Student: The target is a cyclic nucleotide-binding domain-containing protein from Actinomycetota: MQKAQLSSVPFFSGLGKKELAAVAQQTDELDLPQGKVIAQEGDFGHEFFVVEEGTAEVTRGGDKVAELGPGDFFGEMALLDEDRRTATVTATSPMKLVVMSRADFRALDASMPRLHASVCAAIEERRAQGAAVG

The starting antibody Fv is: VH: EVQLVQSGAEVKKPGESLKISCKGSGYNLNYDWIGWVRQMPGKGLEWMGIILIVKSDIRYSPSFQGQVTISADKSISTAYLQWSSLKASDTAMYYCARDIALSSDKYFWGQGTLVTVSS VL: DIQMTQSPSSLSASVGDRVTITCRASQSIQRWVNWYQQKPGKAPKLLIYAAKRLQSGVPSRFSGSGSGTDFTLTISSLQPEDFATYYCQQDYSYPYTFGQGTKVEVK

Co-folded model of the target and the binder:
Amino acid sequence: MQKAQLSSVPFFSGLGKKELAAVAQQTDELDLPQGKVIAQEGDFGHEFFVVEEGTAEVTRGGDKVAELGPGDFFGEMALLDEDRRTATVTATSPMKLVVMSRADFRALDASMPRLHASVCAAIEERRAQGAAVG
Amino acid sequence: EVQLVQSGAEVKKPGESLKISCKGSGYNLNYDWIGWVRQMPGKGLEWMGIILIVKSDIRYSPSFQGQVTISADKSISTAYLQWSSLKASDTAMYYCARDIALSSDKYFWGQGTLVTVSS
Amino acid sequence: DIQMTQSPSSLSASVGDRVTITCRASQSIQRWVNWYQQKPGKAPKLLIYAAKRLQSGVPSRFSGSGSGTDFTLTISSLQPEDFATYYCQQDYSYPYTFGQGTKVEVK
């Protein structure tokens, strides 16, 4: 049960097969129709998403600012901190998403604390470089 | 805490017009999809339609298309449900509700607006 | 339009009982079903969305399952505050539609 696009995420890219499988076990996989709102501007977000299939648009104040496709992701800072979403993400095609909540990620700390710490550090490093998309 | 606040109960006669409102208490609704739901006395829930306030993008249930008008005023972050000529069969509780995003910390329904239409 | 059919339309139960309510969609809606609780004179309260995701603040005795066309809401051990009417709703495609409701009454 491999979620193929997890390996495309920069802060997971150094993980071996066993480690990726452990991360994948802490995720859900959702199919959704075009038009579904994934994340809403102004809400506190608790989930991280990876696009497996399909496309989404990112809007801010109603204006399109980006598109997402397979291998793209959104909301990695939700795994670490509570913060308000800065944009709305809406499906522009039928999609398949990999979803990880903050609670699911914290459960990884209990079962695989070294892996959890490594992922946290990688997310923080990416944040410090200005690469995170909120 | 954020919640949706609806205008107060209405008692009307058949043929009168009516416009009821839905607004966020301490929350800007402009970037949300806001739905309207009817509940007739003793009956279940019926979805009427939905609006994205910032764009005035409106989708109606076919059962309500042409029967009501959904609208908004984004300058005051308010959604509306409106009848040009009420009928006795419009007697119901009307709720507004924020559409459910997959990743959301809260879900909101308004407290409801009771509309009574009788002669 | 997608029809949502709930079963049963009512049931009687005692505190501590396991309660199961089912909902069937007239076509596949993937996992896009929501479950609501409504008490007399109150707005519906969201319990479950996306078939199995528990809304914040909802007790863990509530759970949801299913995908495709068949969905279940389960209350593992009924509490006094759980006597209410429960609705499923699909939000897969417009127009969104509700089931007819299931009234859970004191035995």

Tutor: Every structure and outcome here is computed by prediction, and none is measured.

Student: The first candidate combines H:Y31W, H:D32E and L:Y49I, numbering each chain sequentially, with H: for heavy, L: for light and no prefix for the target. H:Asp32 and the backbone of H:Tyr31 hydrogen-bond to Gln40, H:Tyr31 rests on Gly61, and framework L:Tyr49 grazes Glu47. Would binding get stronger?

Tutor: No, it is predicted to weaken greatly. No reliable pose emerges, and no single substitution can be blamed.

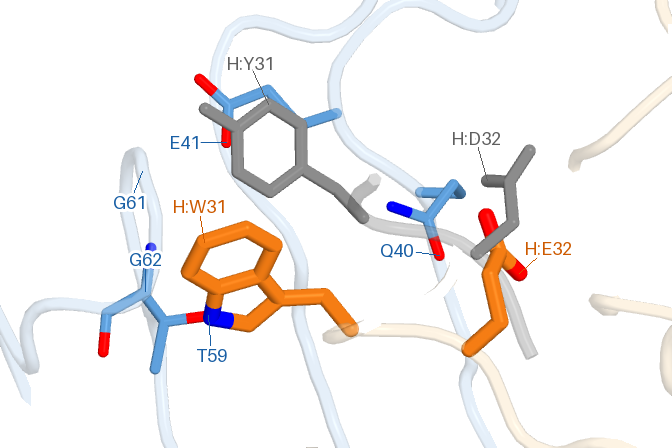
H:Y31W and H:D32E near Gln40 and Gly61, with old side chains gray, new ones orange and target residues blue. Here and below, any dashes link polar atoms that lie close in one sampled model; the discussion ignores those that don't recur across predictions.

Student: H:Ser104 hydrogen-bonds to Asp43, L:Lys52 forms a salt bridge with Asp28, and L:Tyr92 lies against Pro33. Should I prioritize H:S104I with L:K52S and L:Y92V?

Tutor: No, deprioritize it; predicted binding falls sharply. The pose is uncertain, and the three effects cannot be separated.

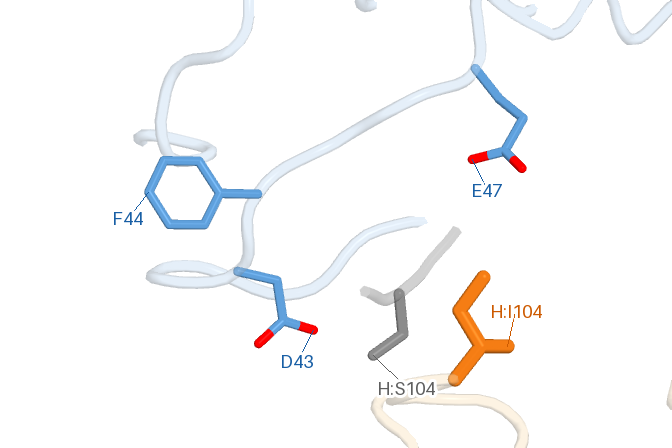
H:S104I near Asp43 and Phe44, overlaid on the earlier design's pose.

Student: In CDR-L1, L:Arg31 pairs with Asp28 and touches Leu30. With L:R31Y, is binding tightened or loosened?

Tutor: Much loosened, by the look of the prediction, with no dependable pose. A rigid ring may fit poorly where a flexible polar chain sat.

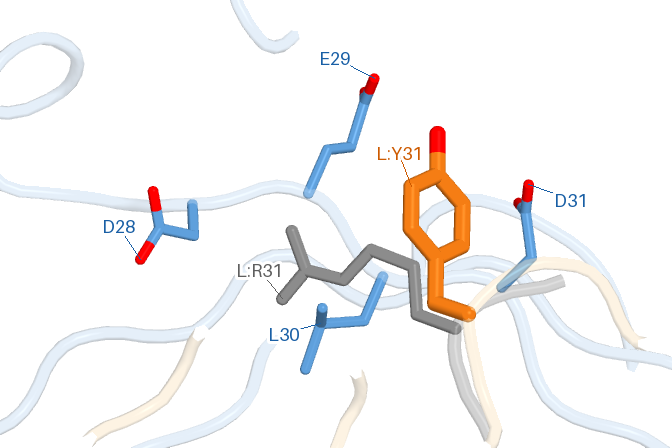
L:R31Y beside Asp28 and Leu30.

Student: In CDR-H3, H:Ala101 sits against Val37. If the binder carried H:A101L, would binding get stronger?

Tutor: No, it is expected to weaken greatly. The new contacts are unclear, but leucine may be too long for this spot.

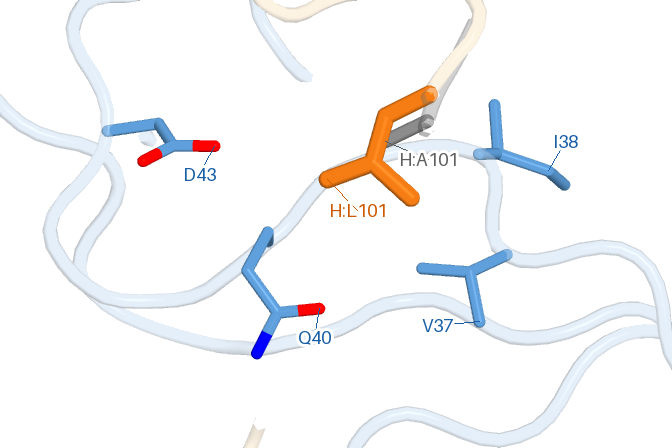
H:A101L near Val37 and Gln40.

Student: H:Ser103 shares a backbone hydrogen bond with Ile38, contacts Ala39, Glu47 and Phe49, and hydrogen-bonds to Glu47 and Arg85. Should I prioritize H:S103D?

Tutor: Yes, predicted binding rises, and this replaces the start as the reference we build on. Aspartate keeps the Ile38 bond, nestles against Gly45, His46, Glu47 and Phe49, hydrogen-bonds to the backbone of His46 and Glu47, and forms a salt bridge with Arg85. Those partners probably outweigh repulsion from Glu47. Elsewhere, L:Trp32 gains contact with Leu30, while H:Lys106 nears the similarly charged Arg84.

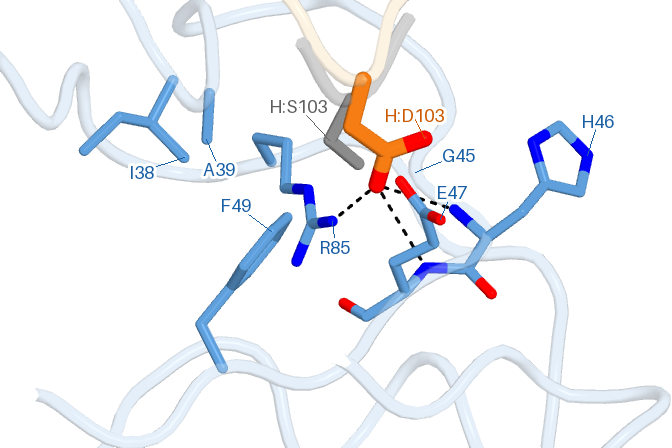
H:S103D among Ile38, His46, Glu47 and Arg85.

Student: H:Tyr27 skims Asp43, H:Ser104 hydrogen-bonds to it, and L:Tyr92 meets Pro33. Do H:Y27W, H:S104P and L:Y92F together tighten or loosen binding?

Tutor: They loosen it greatly in the prediction, leaving no trustworthy pose. Proline might distort the loop here, but its effect is not isolated.

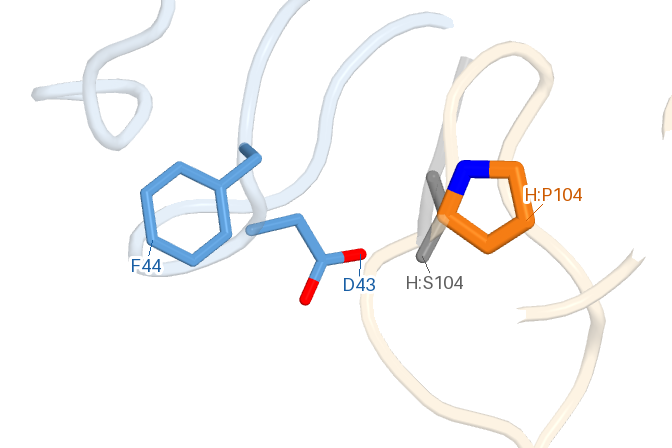
H:S104P beside Asp43 and Phe44.

Student: L:Gln30 leans on the target's Asp31. Would L:Q30E strengthen binding?

Tutor: No, modelled binding weakens sharply instead. Glutamate still touches Asp31, so two negative charges now sit together and probably repel.

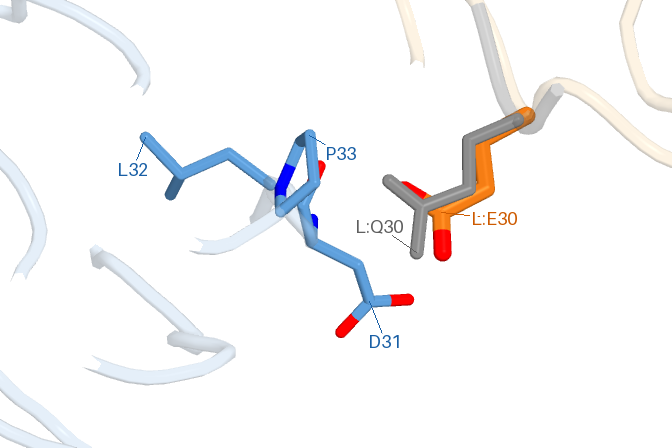
L:Q30E near the target's Asp31, Leu32 and Pro33.

Student: H:Asp103 holds Arg85 and the backbone of Ile38, His46 and Glu47. Should I prioritize H:D103Y?

Tutor: No, predicted binding falls steeply, and the binder cannot be placed reliably. Tyrosine lacks the charge and probably crowds this polar niche.

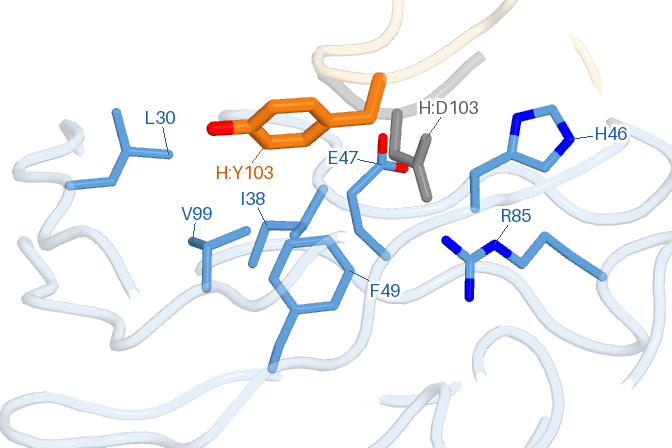
H:D103Y among Ile38, Glu47, Phe49 and Arg85.

Student: In CDR-H2, H:Val54 only brushes Gly61 and Gly62. With H:V54T, is binding tightened or loosened?

Tutor: Much loosened, the prediction suggests, with no settled pose. Such faint contacts do not explain so large an effect.

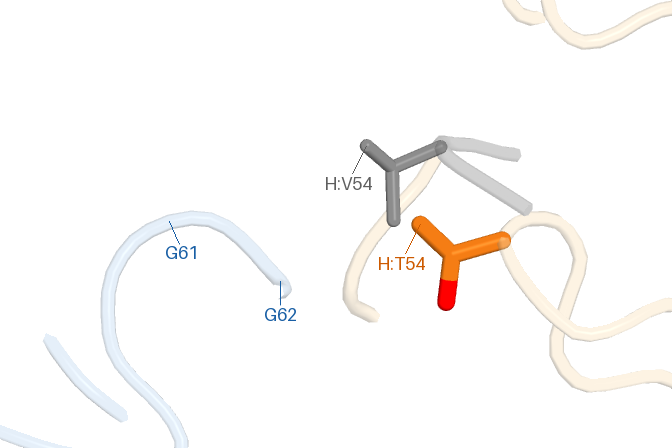
H:V54T beside Gly61 and Gly62.

Student: In CDR-L3, L:Asp91 holds Lys36 through a salt bridge and a hydrogen bond from its own backbone. Would L:D91K make binding stronger?

Tutor: No, it is predicted to become far weaker. The pose is unresolved, but reversing the charge plausibly turns attraction to Lys36 into repulsion.

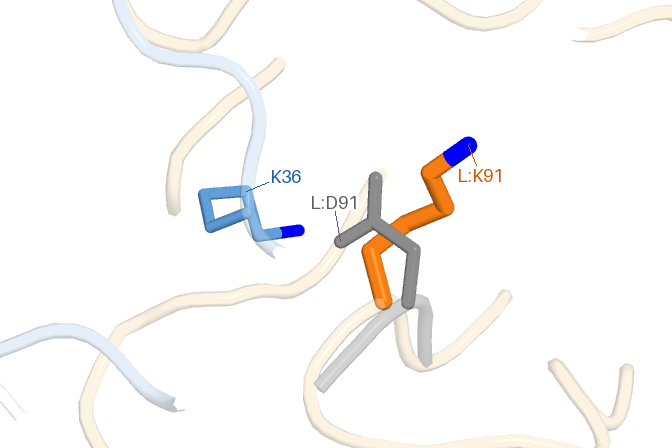
L:D91K beside Lys36, overlaid on the earlier design's pose.

Student: Should I prioritize L:D91N, at that same partner of Lys36?

Tutor: No, expected binding drops sharply, again without a reliable pose. Asparagine is about aspartate's size but neutral, which suggests that the negative charge itself matters.

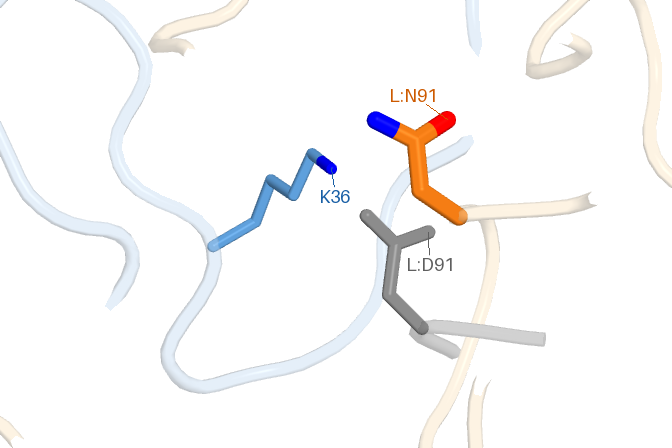
L:D91N beside Lys36.

Student: H:D103G removes the side chain that pairs with Arg85 and touches Phe49. Is binding tightened or loosened?

Tutor: Loosened, going by the prediction. Glycine's backbone hydrogen-bonds to His46 and Glu47, but the Arg85 bridge and Ile38 bond disappear, as do the links from H:Ala101 and H:Leu102 to Val37. New hydrogen bonds from H:Asp105 to His46 and L:Tyr49 to Glu47 apparently fail to compensate, so aspartate may help position the whole loop.

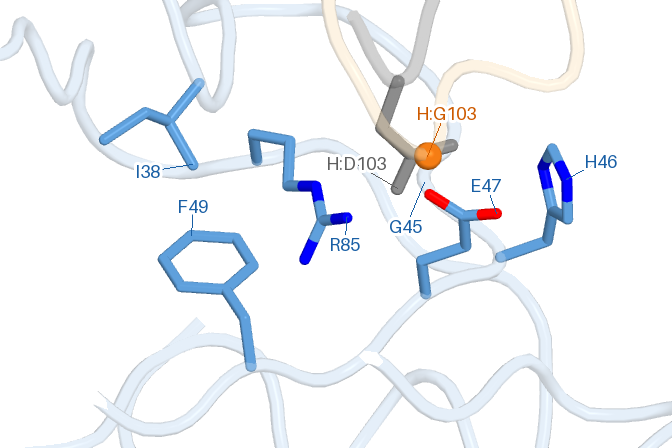
H:D103G among Ile38, His46, Glu47 and Arg85.

Student: H:Lys55 in CDR-H2 just reaches Gly62 and Asp63. Would H:K55S strengthen binding?

Tutor: No, computed binding weakens greatly. Serine makes no lasting target contact, and H:Lys106 no longer sits near Arg84. Losing a positive charge near Asp63 may matter, though the contacts hardly explain the size of the drop.

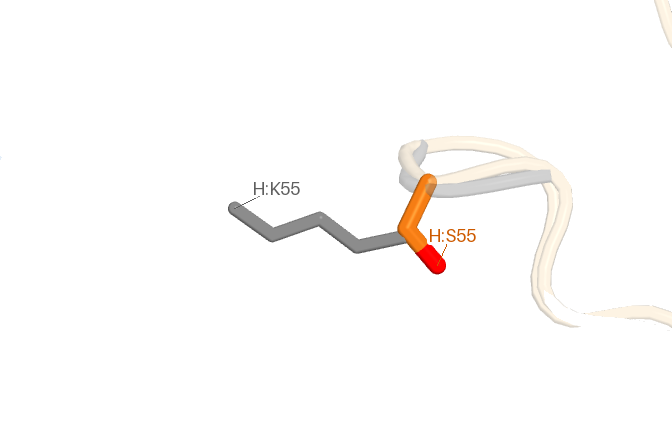
H:K55S, with the old binder overlaid on the new pose and no target residue close enough to draw.

Student: H:Ala101 touches Val37, and H:Ser104 hydrogen-bonds to Asp43. L:Arg31 pairs with Asp28, bonds to Glu29's backbone and rests on Leu30. Should I prioritize H:A101P with H:S104N and L:R31Q?

Tutor: Yes, predicted binding rises, and this becomes the reference. H:Pro101 lies against Val37 and Gln40, H:Asn104 only grazes His46, and L:Gln31 keeps Leu30 while hydrogen-bonding to the backbone of the target's Asp31.

Elsewhere, H:Lys55 gains a salt bridge to Asp63, H:Asp103 adds a hydrogen bond to His46 but leaves Gly45, H:Tyr31 trades Gly62 for Glu41, and H:Asp32 loses its Gln40 bond. Proline may steady the loop, but no substitution can take the credit alone.

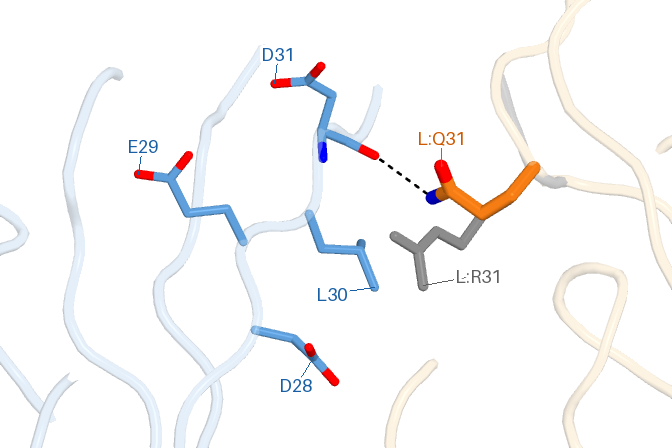
L:R31Q near the target's Asp28, Leu30 and Asp31.

Student: H:Arg98 in CDR-H3 forms a salt bridge with Asp43. With H:R98G, is binding tightened or loosened?

Tutor: Greatly loosened, as modelled, with no dependable pose. Glycine removes a charge partner for Asp43 and may also make the loop's base too flexible.

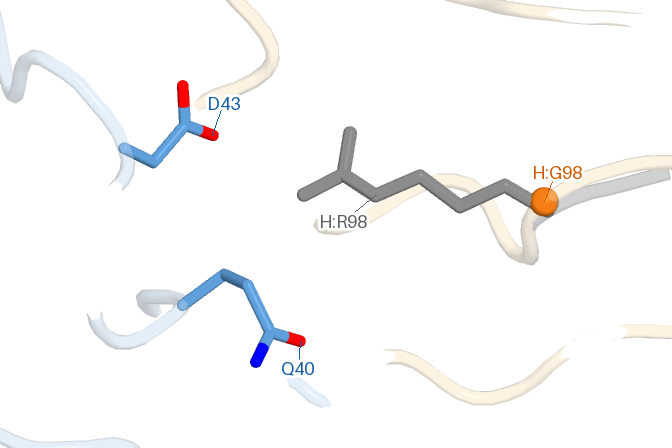
H:R98G near Gln40 and Asp43.

Student: H:Leu102 nestles against Leu30, Ile38 and Phe49, and shares a backbone hydrogen bond with Val37. Would H:L102A strengthen binding?

Tutor: No, it is predicted to weaken greatly. Alanine keeps the Val37 bond and Ile38 contact but misses Leu30 and Phe49, and H:Asp103 loses a hydrogen bond to His46. The hydrophobic patch probably needs leucine's reach.

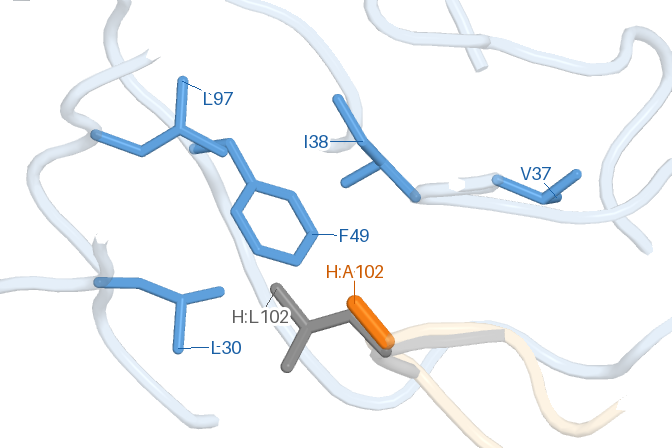
H:L102A among Leu30, Val37, Ile38 and Phe49.

Student: Which design is best overall?

Tutor: The one carrying H:A101P, H:S103D, H:S104N and L:R31Q, which has a confidently modelled interface and is predicted to bind far better than the start: VH: EVQLVQSGAEVKKPGESLKISCKGSGYNLNYDWIGWVRQMPGKGLEWMGIILIVKSDIRYSPSFQGQVTISADKSISTAYLQWSSLKASDTAMYYCARDIPLDNDKYFWGQGTLVTVSS VL: DIQMTQSPSSLSASVGDRVTITCRASQSIQQWVNWYQQKPGKAPKLLIYAAKRLQSGVPSRFSGSGSGTDFTLTISSLQPEDFATYYCQQDYSYPYTFGQGTKVEVK

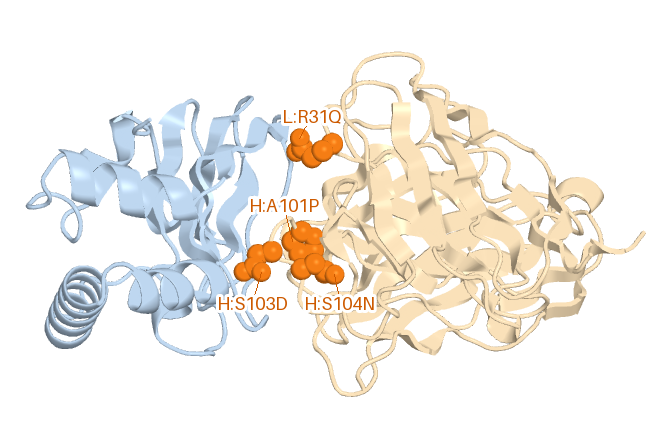
The final complex, with the target pale blue, the binder pale orange and side chains that differ from the start as orange spheres.

Student: What does this target want from a binder?

Tutor: The predictions favor a CDR-H3 that pairs its backbone with Val37 and Ile38, covers Leu30, Ile38 and Phe49 with hydrophobic H:Leu102, and sets small, acidic H:Asp103 against Arg85. Around it they favor complementary charges: H:Arg98 for Asp43, H:Lys55 for Asp63 and L:Asp91 for Lys36. L:Trp32 on the stretch from Leu30 to Lys36 and L:Arg53 at Glu47 also form part of the interface, though neither is varied. H:Pro101, H:Asn104 and L:Gln31 are favored as a set.

They disfavor an acid at L:30, tyrosine at L:31 or H:103, leucine at H:101, and trimming H:Leu102 or H:Asp103. Even mild-looking substitutions such as L:D91N and H:V54T are predicted to cost a great deal.